User: A tryptophan sits among the aromatic and charged residues of a site on tRNA (pseudouridine(54)-N(1))-methyltransferase from Thermoproteus. What does a 94-residue minibinder need there?

Target: MSFLIKSDTACWRDFPPEPLVKGRADVLLDFALEALRAGASRVYLTFCDGVVVEVEQTSARSARELARELPNMRRYEASLRDIVGRWAGPVFYLHESGIDIDRASIPRDSLIVVGDQDGLSQEDEEFLRGRATWVSIGPLPYLSWFCAPYVARKMGLSPRRQ

Starting binder: MTRIEIFRLIMLDLFKVYLKMQKEGKIDLEEIRKETVRIVKKYTGDSGLEHPDDVFRIMKRIVKSGLTVKEIEKAIEVLENSDLGDFVDELRKR

Computed backbone of the complex, before any changes:
């Protein structure tokens, strides 16, 4: 199971962030750490300027440590639309208006899309209406970094050992 | 302390504030906002690990959903004796 998070405020051209909260890059870094710890196979970190970093594994124990490793990971120019559009398996978007996760069937080859602290843009959401199943983890806005652990819990993924 | 544990403690303290207000029959969202700032600072200091505005948005929606005293007490019990995932499950039962 793979995750994609997009930031509309954290840009790769400003990386590494100093401080970590610059542009809310901390949201991306903490999301990747928590998703991998929860058993995600890969996390797509999509930056505001059309750069993607793929995170498959890390020994980092903190956002600061991950920030140091990120420049050495697979990185390329792509948008959320590019990654979602070429995804061979099912695509899901976590949003409060979606169907309840307890009613969703989420296969292990799925891509789970998550917005940043402000959610996805209207333009990205319009694209996802035609491509993704919208899923809710409750009527409440949750912090992005908790979305992946909660989804993994509901799907029975095995946590990674650290 | 992990980020998940810090957030659990923040929610526990906030639900105690919410319980007191609900028992008294007077919900004051501005006071909840002030308490949110205080509680987030208590657990995170100036680290920036949590943003009070993000936490207050969550609390505002929870308060507007109108939990009963018994439901708030149950959520507090889960926060004290279990984990954040079980707390979220408890809130979703409404």
């Amino acid at each position: 199971m793979s995750f994609l998070i997009k930031s509309d405020t954290a840009c790769w051209r400003d990386f590494p962030p100093e401080p970590l909260v610059k542009g809310r890059a901390d949201v991306l870094l903490d999301f990747a750490l928590e998703a991998l710890r929860a058993g995600a196979s890969r996390v797509y970190l999509t930056f505001c300027d059309g750069v993607v970093v793929e995170v498959e594994q890390t020994s980092a124990r903190s956002a600061r440590e991950l920030a140091r490793e990120l420049p050495n990971m697979r990185r390329y120019e792509a948008s959320l639309r590019d990654i979602v559009g070429r995804w061979a398996g099912p695509v899901f978007y976590l949003h409060e208006s979606g169907i309840d996760i307890d009613r969703a069937s989420i296969p292990r080859d799925s891509l789970i899309v998550v917005g940043d602290q402000d959610g996805l843009s209207q333009e990205d959401e319009e694209f996802l209406r035609g491509r993704a199943t919208w899923v809710s983890i409750g009527p409440l806005p949750y912090l992005s970094w908790f979305c992946a652990p909660y989804v993994a819990r509901k799907m029975g993924l095995s946590p990674r050992r650290q | 302390m992990t980020r998940i544990e810090i957030f659990r403690l923040i929610m526990l303290d906030l639900f105690k504030v919410y319980l007191k207000m609900q028992k008294e029959g007077k919900i004051d969202l501005e006071e909840i906002r002030k308490e949110t700032v205080r509680i987030v600072k208590k657990y995170t200091g100036d680290s920036g690990l949590e943003h009070p505005d993000d936490v207050f948005r969550i609390m505002k929606r929870i308060v507007k959903s109108g939990l009963t005293v018994k439901e708030i007490e149950k959520a507090i019990e889960v926060l004290e004796n279990s984990d954040l995932g079980d707390f979220v499950d408890e809130l979703r039962k409404r």

Advisor: The binder covers this site mainly with helices 1, 3 and 5. All structures and binding effects here are computed, not measured. Each trial compares one replacement with the incumbent, the best design so far.

User: What happens with binder Arg92 to Lys, in helix 5?

Advisor: No real change is expected, so arginine stays. Both side chains form salt bridges with target Asp100 and Asp102, but lysine gives up the packing against target Ile137, Gly138 and Tyr150 and the hydrogen bond to Tyr150. Positive charge may be what matters most here.

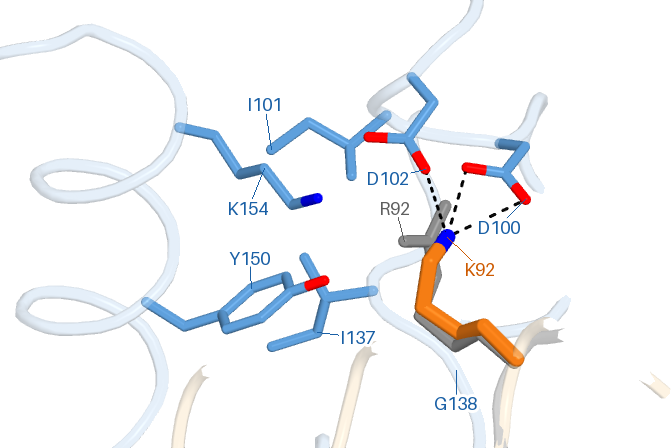
Arg92 to Lys, with the old side chain gray, the new one orange, and target residues including Asp100, Asp102 and Tyr150 blue. These views use one predicted model apiece and draw its polar contacts as dashes; the description keeps to bonds found in a majority of the models.

User: And binder Phe7 to Tyr, in helix 1?

Advisor: It is predicted to be neutral and is not kept. Either ring rests against target Leu143 and Trp145, and the added hydroxyl finds no hydrogen-bond partner on the target.

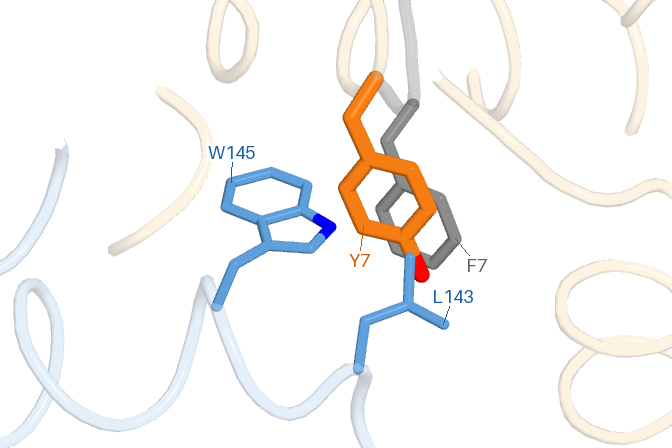
Phe7 to Tyr beside target Leu143 and Trp145.

User: What about Arg3 to Met, in the same binder helix?

Advisor: Expected binding is about the same, and the incumbent stands. Methionine loses arginine's salt bridge to target Asp30 but still lies against Asp30 and Trp145, while binder Ile4 gains contact with target Glu34. That salt bridge seems dispensable when the packing remains.

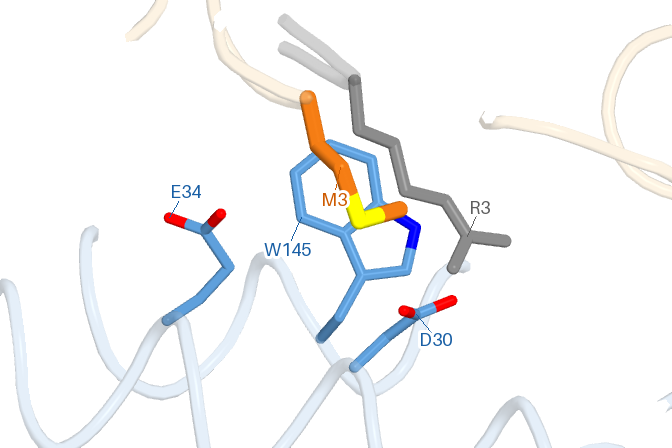
Arg3 to Met with target Asp30, Glu34 and Trp145.

User: How does binder Asp89 to Pro, in helix 5, fare?

Advisor: This is expected to hurt badly and is dropped. Aspartate hydrogen-bonds to target Tyr150 and pairs with target Arg153 and Lys154. With proline, the binder cannot be placed reliably on the target. Proline lacks both the charge and a backbone amide hydrogen, so it may disrupt the helix as well as those contacts.

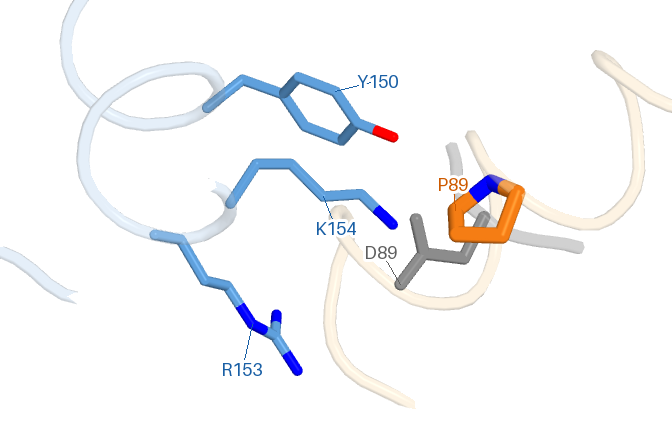
Asp89 to Pro with target Tyr150, Arg153 and Lys154.

User: And binder Asp86 to Gln, a turn earlier?

Advisor: The prediction is a tie, so aspartate remains. Its salt bridge to target Arg153 gives way to a glancing touch from glutamine. Binder Asp89 also pairs with that arginine in the incumbent, which may cushion the loss.

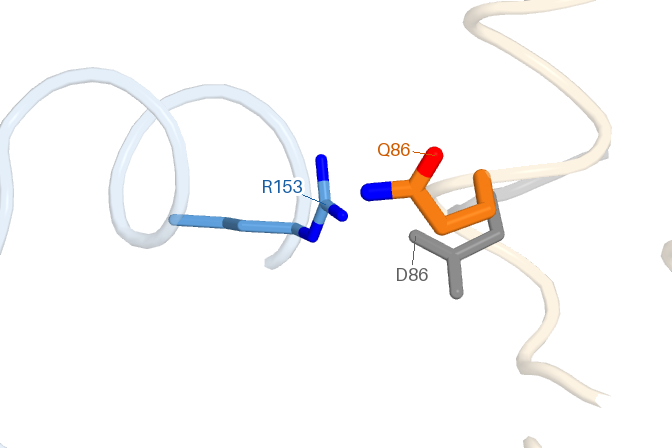
Asp86 to Gln near target Arg153.

User: What does binder Gly85 to Phe do in that helix?

Advisor: It is expected to help, and this design becomes the incumbent. Glycine only grazes target Phe146, Tyr150 and Arg153, whereas phenylalanine settles against all of them and target Pro149. Filling the space over this largely hydrophobic patch probably outweighs the salt bridge lost between binder Asp89 and target Arg153.

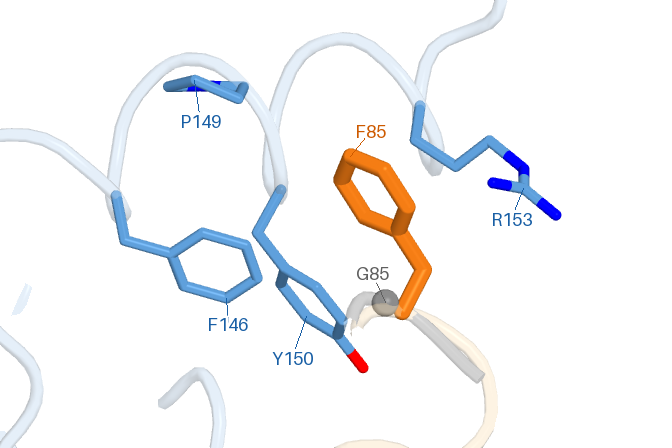
Gly85 to Phe with target Phe146, Pro149, Tyr150 and Arg153.

User: What about binder Arg61 to Val, in helix 3?

Advisor: Little difference is expected, and the incumbent holds. Arginine forms a salt bridge with target Glu96 and touches Pro141, while valine contacts target Tyr142 instead. The new nonpolar contact may offset the missing charge pair.

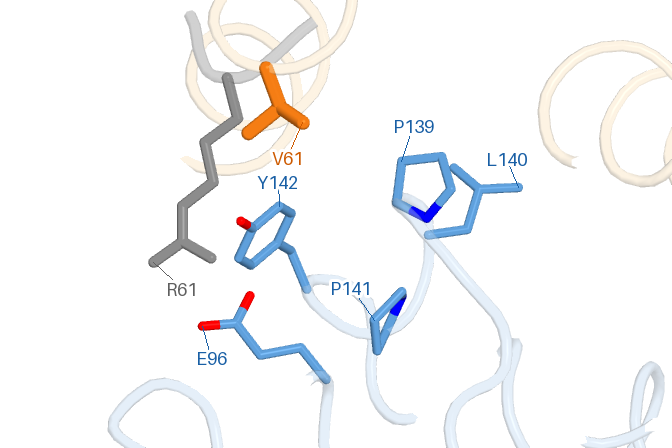
Arg61 to Val with target Glu96, Pro141 and Tyr142.

User: And binder Arg61 to Lys?

Advisor: That is also predicted to be neutral, so arginine stays. Lysine retains the bridge to target Glu96 without the Pro141 contact. Together with valine, it suggests a tolerant position.

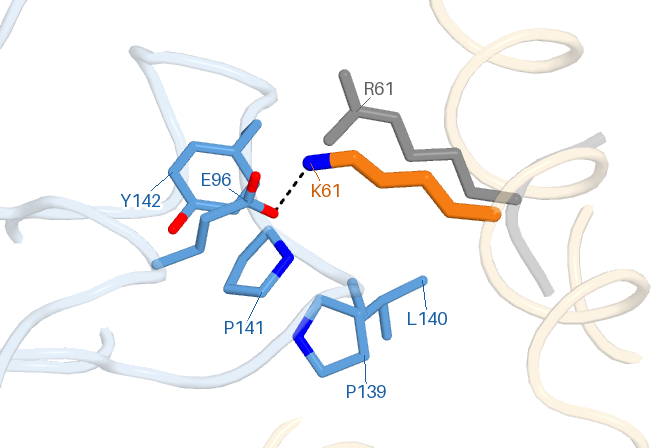
Arg61 to Lys with target Glu96, Pro141 and Tyr142.

User: How does binder Arg92 to Tyr compare?

Advisor: Tyrosine is expected to hurt and is set aside. It lies against target Asp100, Ile137, Gly138 and Pro139 and hydrogen-bonds to Ser136, but the salt bridges to target Asp100 and Asp102 vanish, as do the Tyr150 contacts. Binder His51 loses contacts too. Since lysine holds level without Tyr150, the missing positive charge is the likeliest cause.

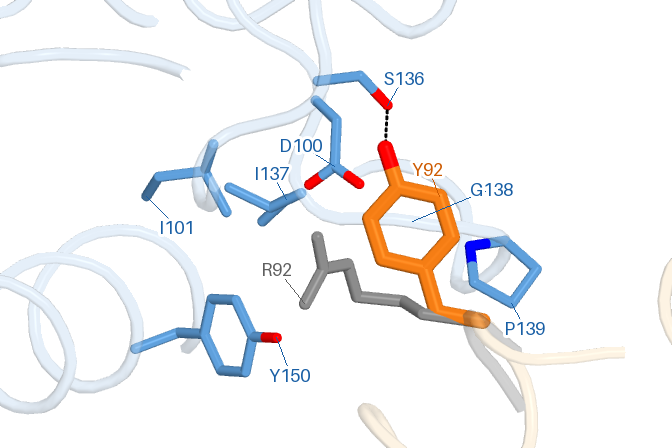
Arg92 to Tyr with target Asp100, Ser136, Ile137 and Tyr150.

User: What happens with binder Leu84 to Arg, in helix 5?

Advisor: The incumbent stays, as this replacement is expected to hurt. Leucine sits against target Phe146, while arginine finds no lasting partner on the target. Contacts shift elsewhere, and binder Asp83 loses its bridge to target Arg153. A charged side chain seems a poor substitute for leucine beside an aromatic ring.

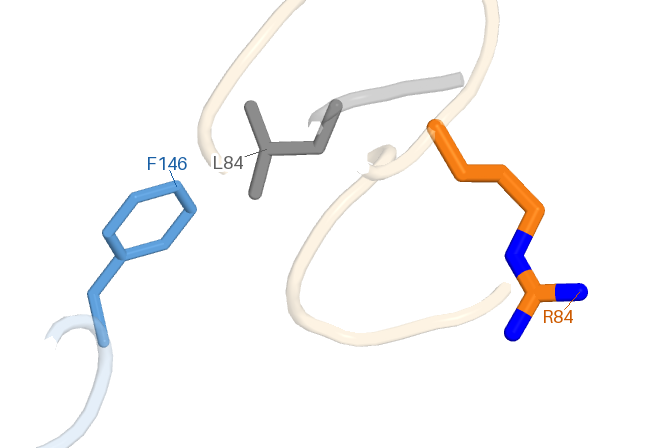
Leu84 to Arg near target Phe146.

User: And binder Ile58 to Leu, in helix 3?

Advisor: Leucine is expected to help and is carried forward. Contact moves from target Leu143 to Pro141 and Tyr142, and binder Arg57 and Arg92 gain hydrogen bonds to the target backbone at Gln117 and Ile137, respectively. Leucine is the same size as isoleucine but branches farther from the backbone, which may suit both this surface and the helix.

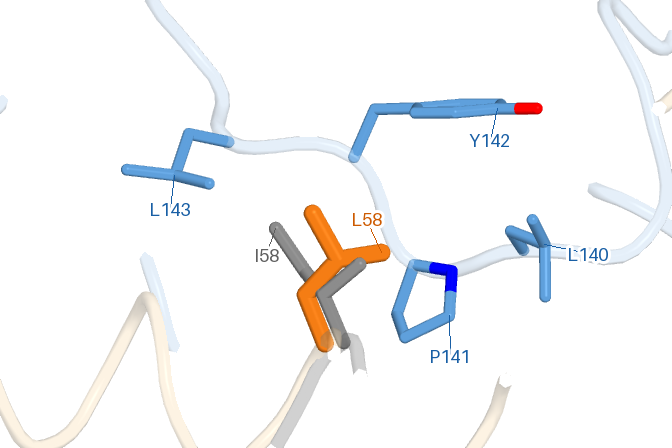
Ile58 to Leu with target Pro141, Tyr142 and Leu143.

User: What comes of binder Phe7 to Met?

Advisor: This trial gives a new incumbent, with methionine expected to help. It touches the same target residues as phenylalanine, Leu143 and Trp145. Nearby, binder Ile4 reaches target Phe146 and binder Leu58 reaches target Pro139, though other contacts go, including the hydrogen bond to target Gln117. A flexible chain may let the helices settle more closely than the rigid ring of phenylalanine or tyrosine.

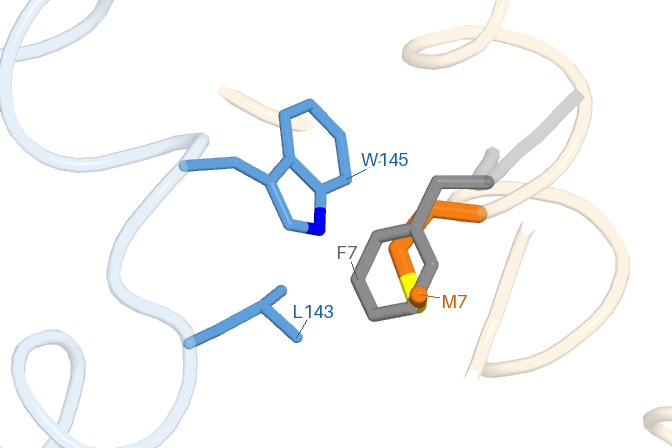
Phe7 to Met beside target Leu143 and Trp145.

User: What about Glu50 to Ile, in a binder loop?

Advisor: It is expected to help, so it joins the incumbent. Glutamate contacts and hydrogen-bonds to target Trp145, which isoleucine hardly reaches, so the local contacts do not explain the gain. The effect could be indirect: binder Arg3 gains a salt bridge with target Glu34, although it also nears the positive target Arg37.

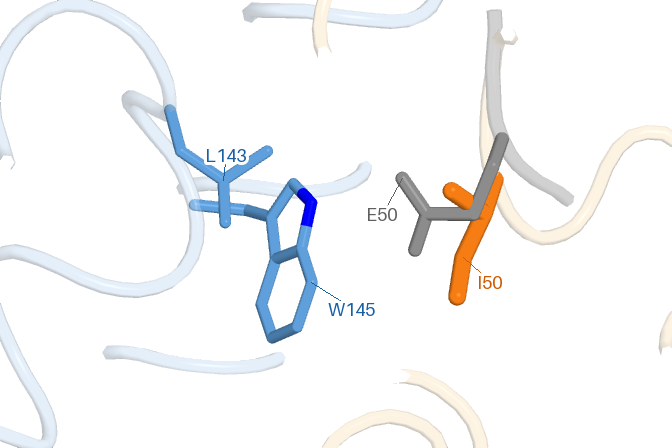
Glu50 to Ile with target Leu143 and Trp145.

User: And the neighbouring binder residue, His51 to Asn?

Advisor: This is expected neither to help nor to hurt, and histidine stays. It touches target Val21 and Arg24, whereas asparagine keeps only Arg24. The Val21 contact appears to add little.

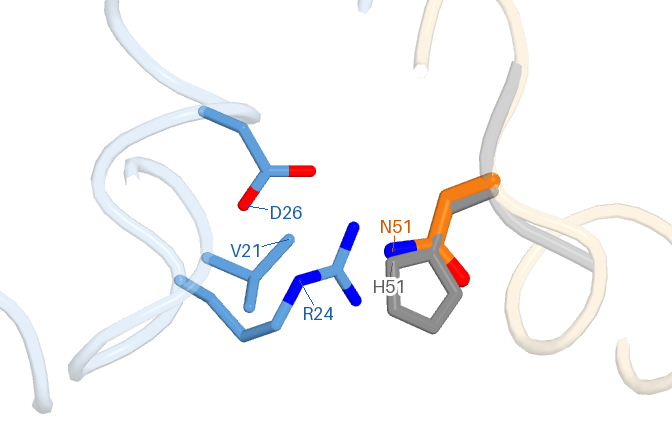
His51 to Asn with target Val21, Arg24 and Asp26.

User: How does binder Phe85 to Tyr do?

Advisor: Predicted binding holds level, leaving the incumbent in place. Both rings meet target Phe146, Pro149, Tyr150 and Arg153, which suggests that the ring does the work and the hydroxyl is merely tolerated.

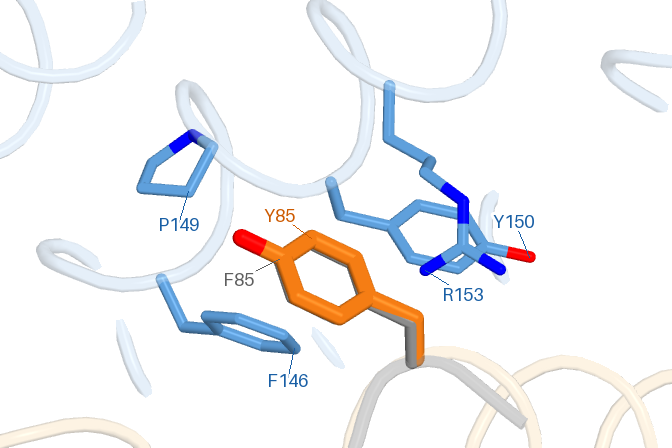
Phe85 to Tyr with target Phe146, Pro149, Tyr150 and Arg153.

User: Which design is best overall?

Advisor: The one carrying Gly85 to Phe, Ile58 to Leu, Phe7 to Met and Glu50 to Ile. Together these are expected to help greatly relative to the start, and the interface is modelled with confidence.

Final binder: MTRIEIMRLIMLDLFKVYLKMQKEGKIDLEEIRKETVRIVKKYTGDSGLIHPDDVFRLMKRIVKSGLTVKEIEKAIEVLENSDLFDFVDELRKR

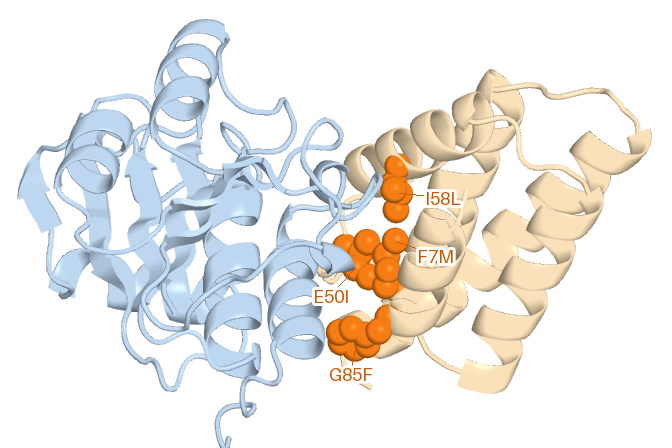
The final complex, with the target pale blue, the binder pale orange, and side chains that differ from the start as orange spheres.

User: So what does this target want from a binder?

Advisor: The predictions favor hydrophobic cover over the target stretch from Pro139 to Tyr150. On the binder, that means an aromatic ring at 85, leucine at 58 and 84, and methionine at 7, supported by Ile4 and Val88. Isoleucine is preferred to glutamate at 50, for unclear reasons.

Around that core, they favor complementary charges: arginine or lysine at binder position 92, facing target Asp100 and Asp102, and binder Asp89 beside target Tyr150 and Lys154, though proline is its only comparison. Binder positions 3, 51, 61 and 86 tolerate the replacements tried, so not every salt bridge seems essential. The predictions argue against proline at 89, arginine at 84, trading the charge at 92 for tyrosine, and leaving 85 without a side chain.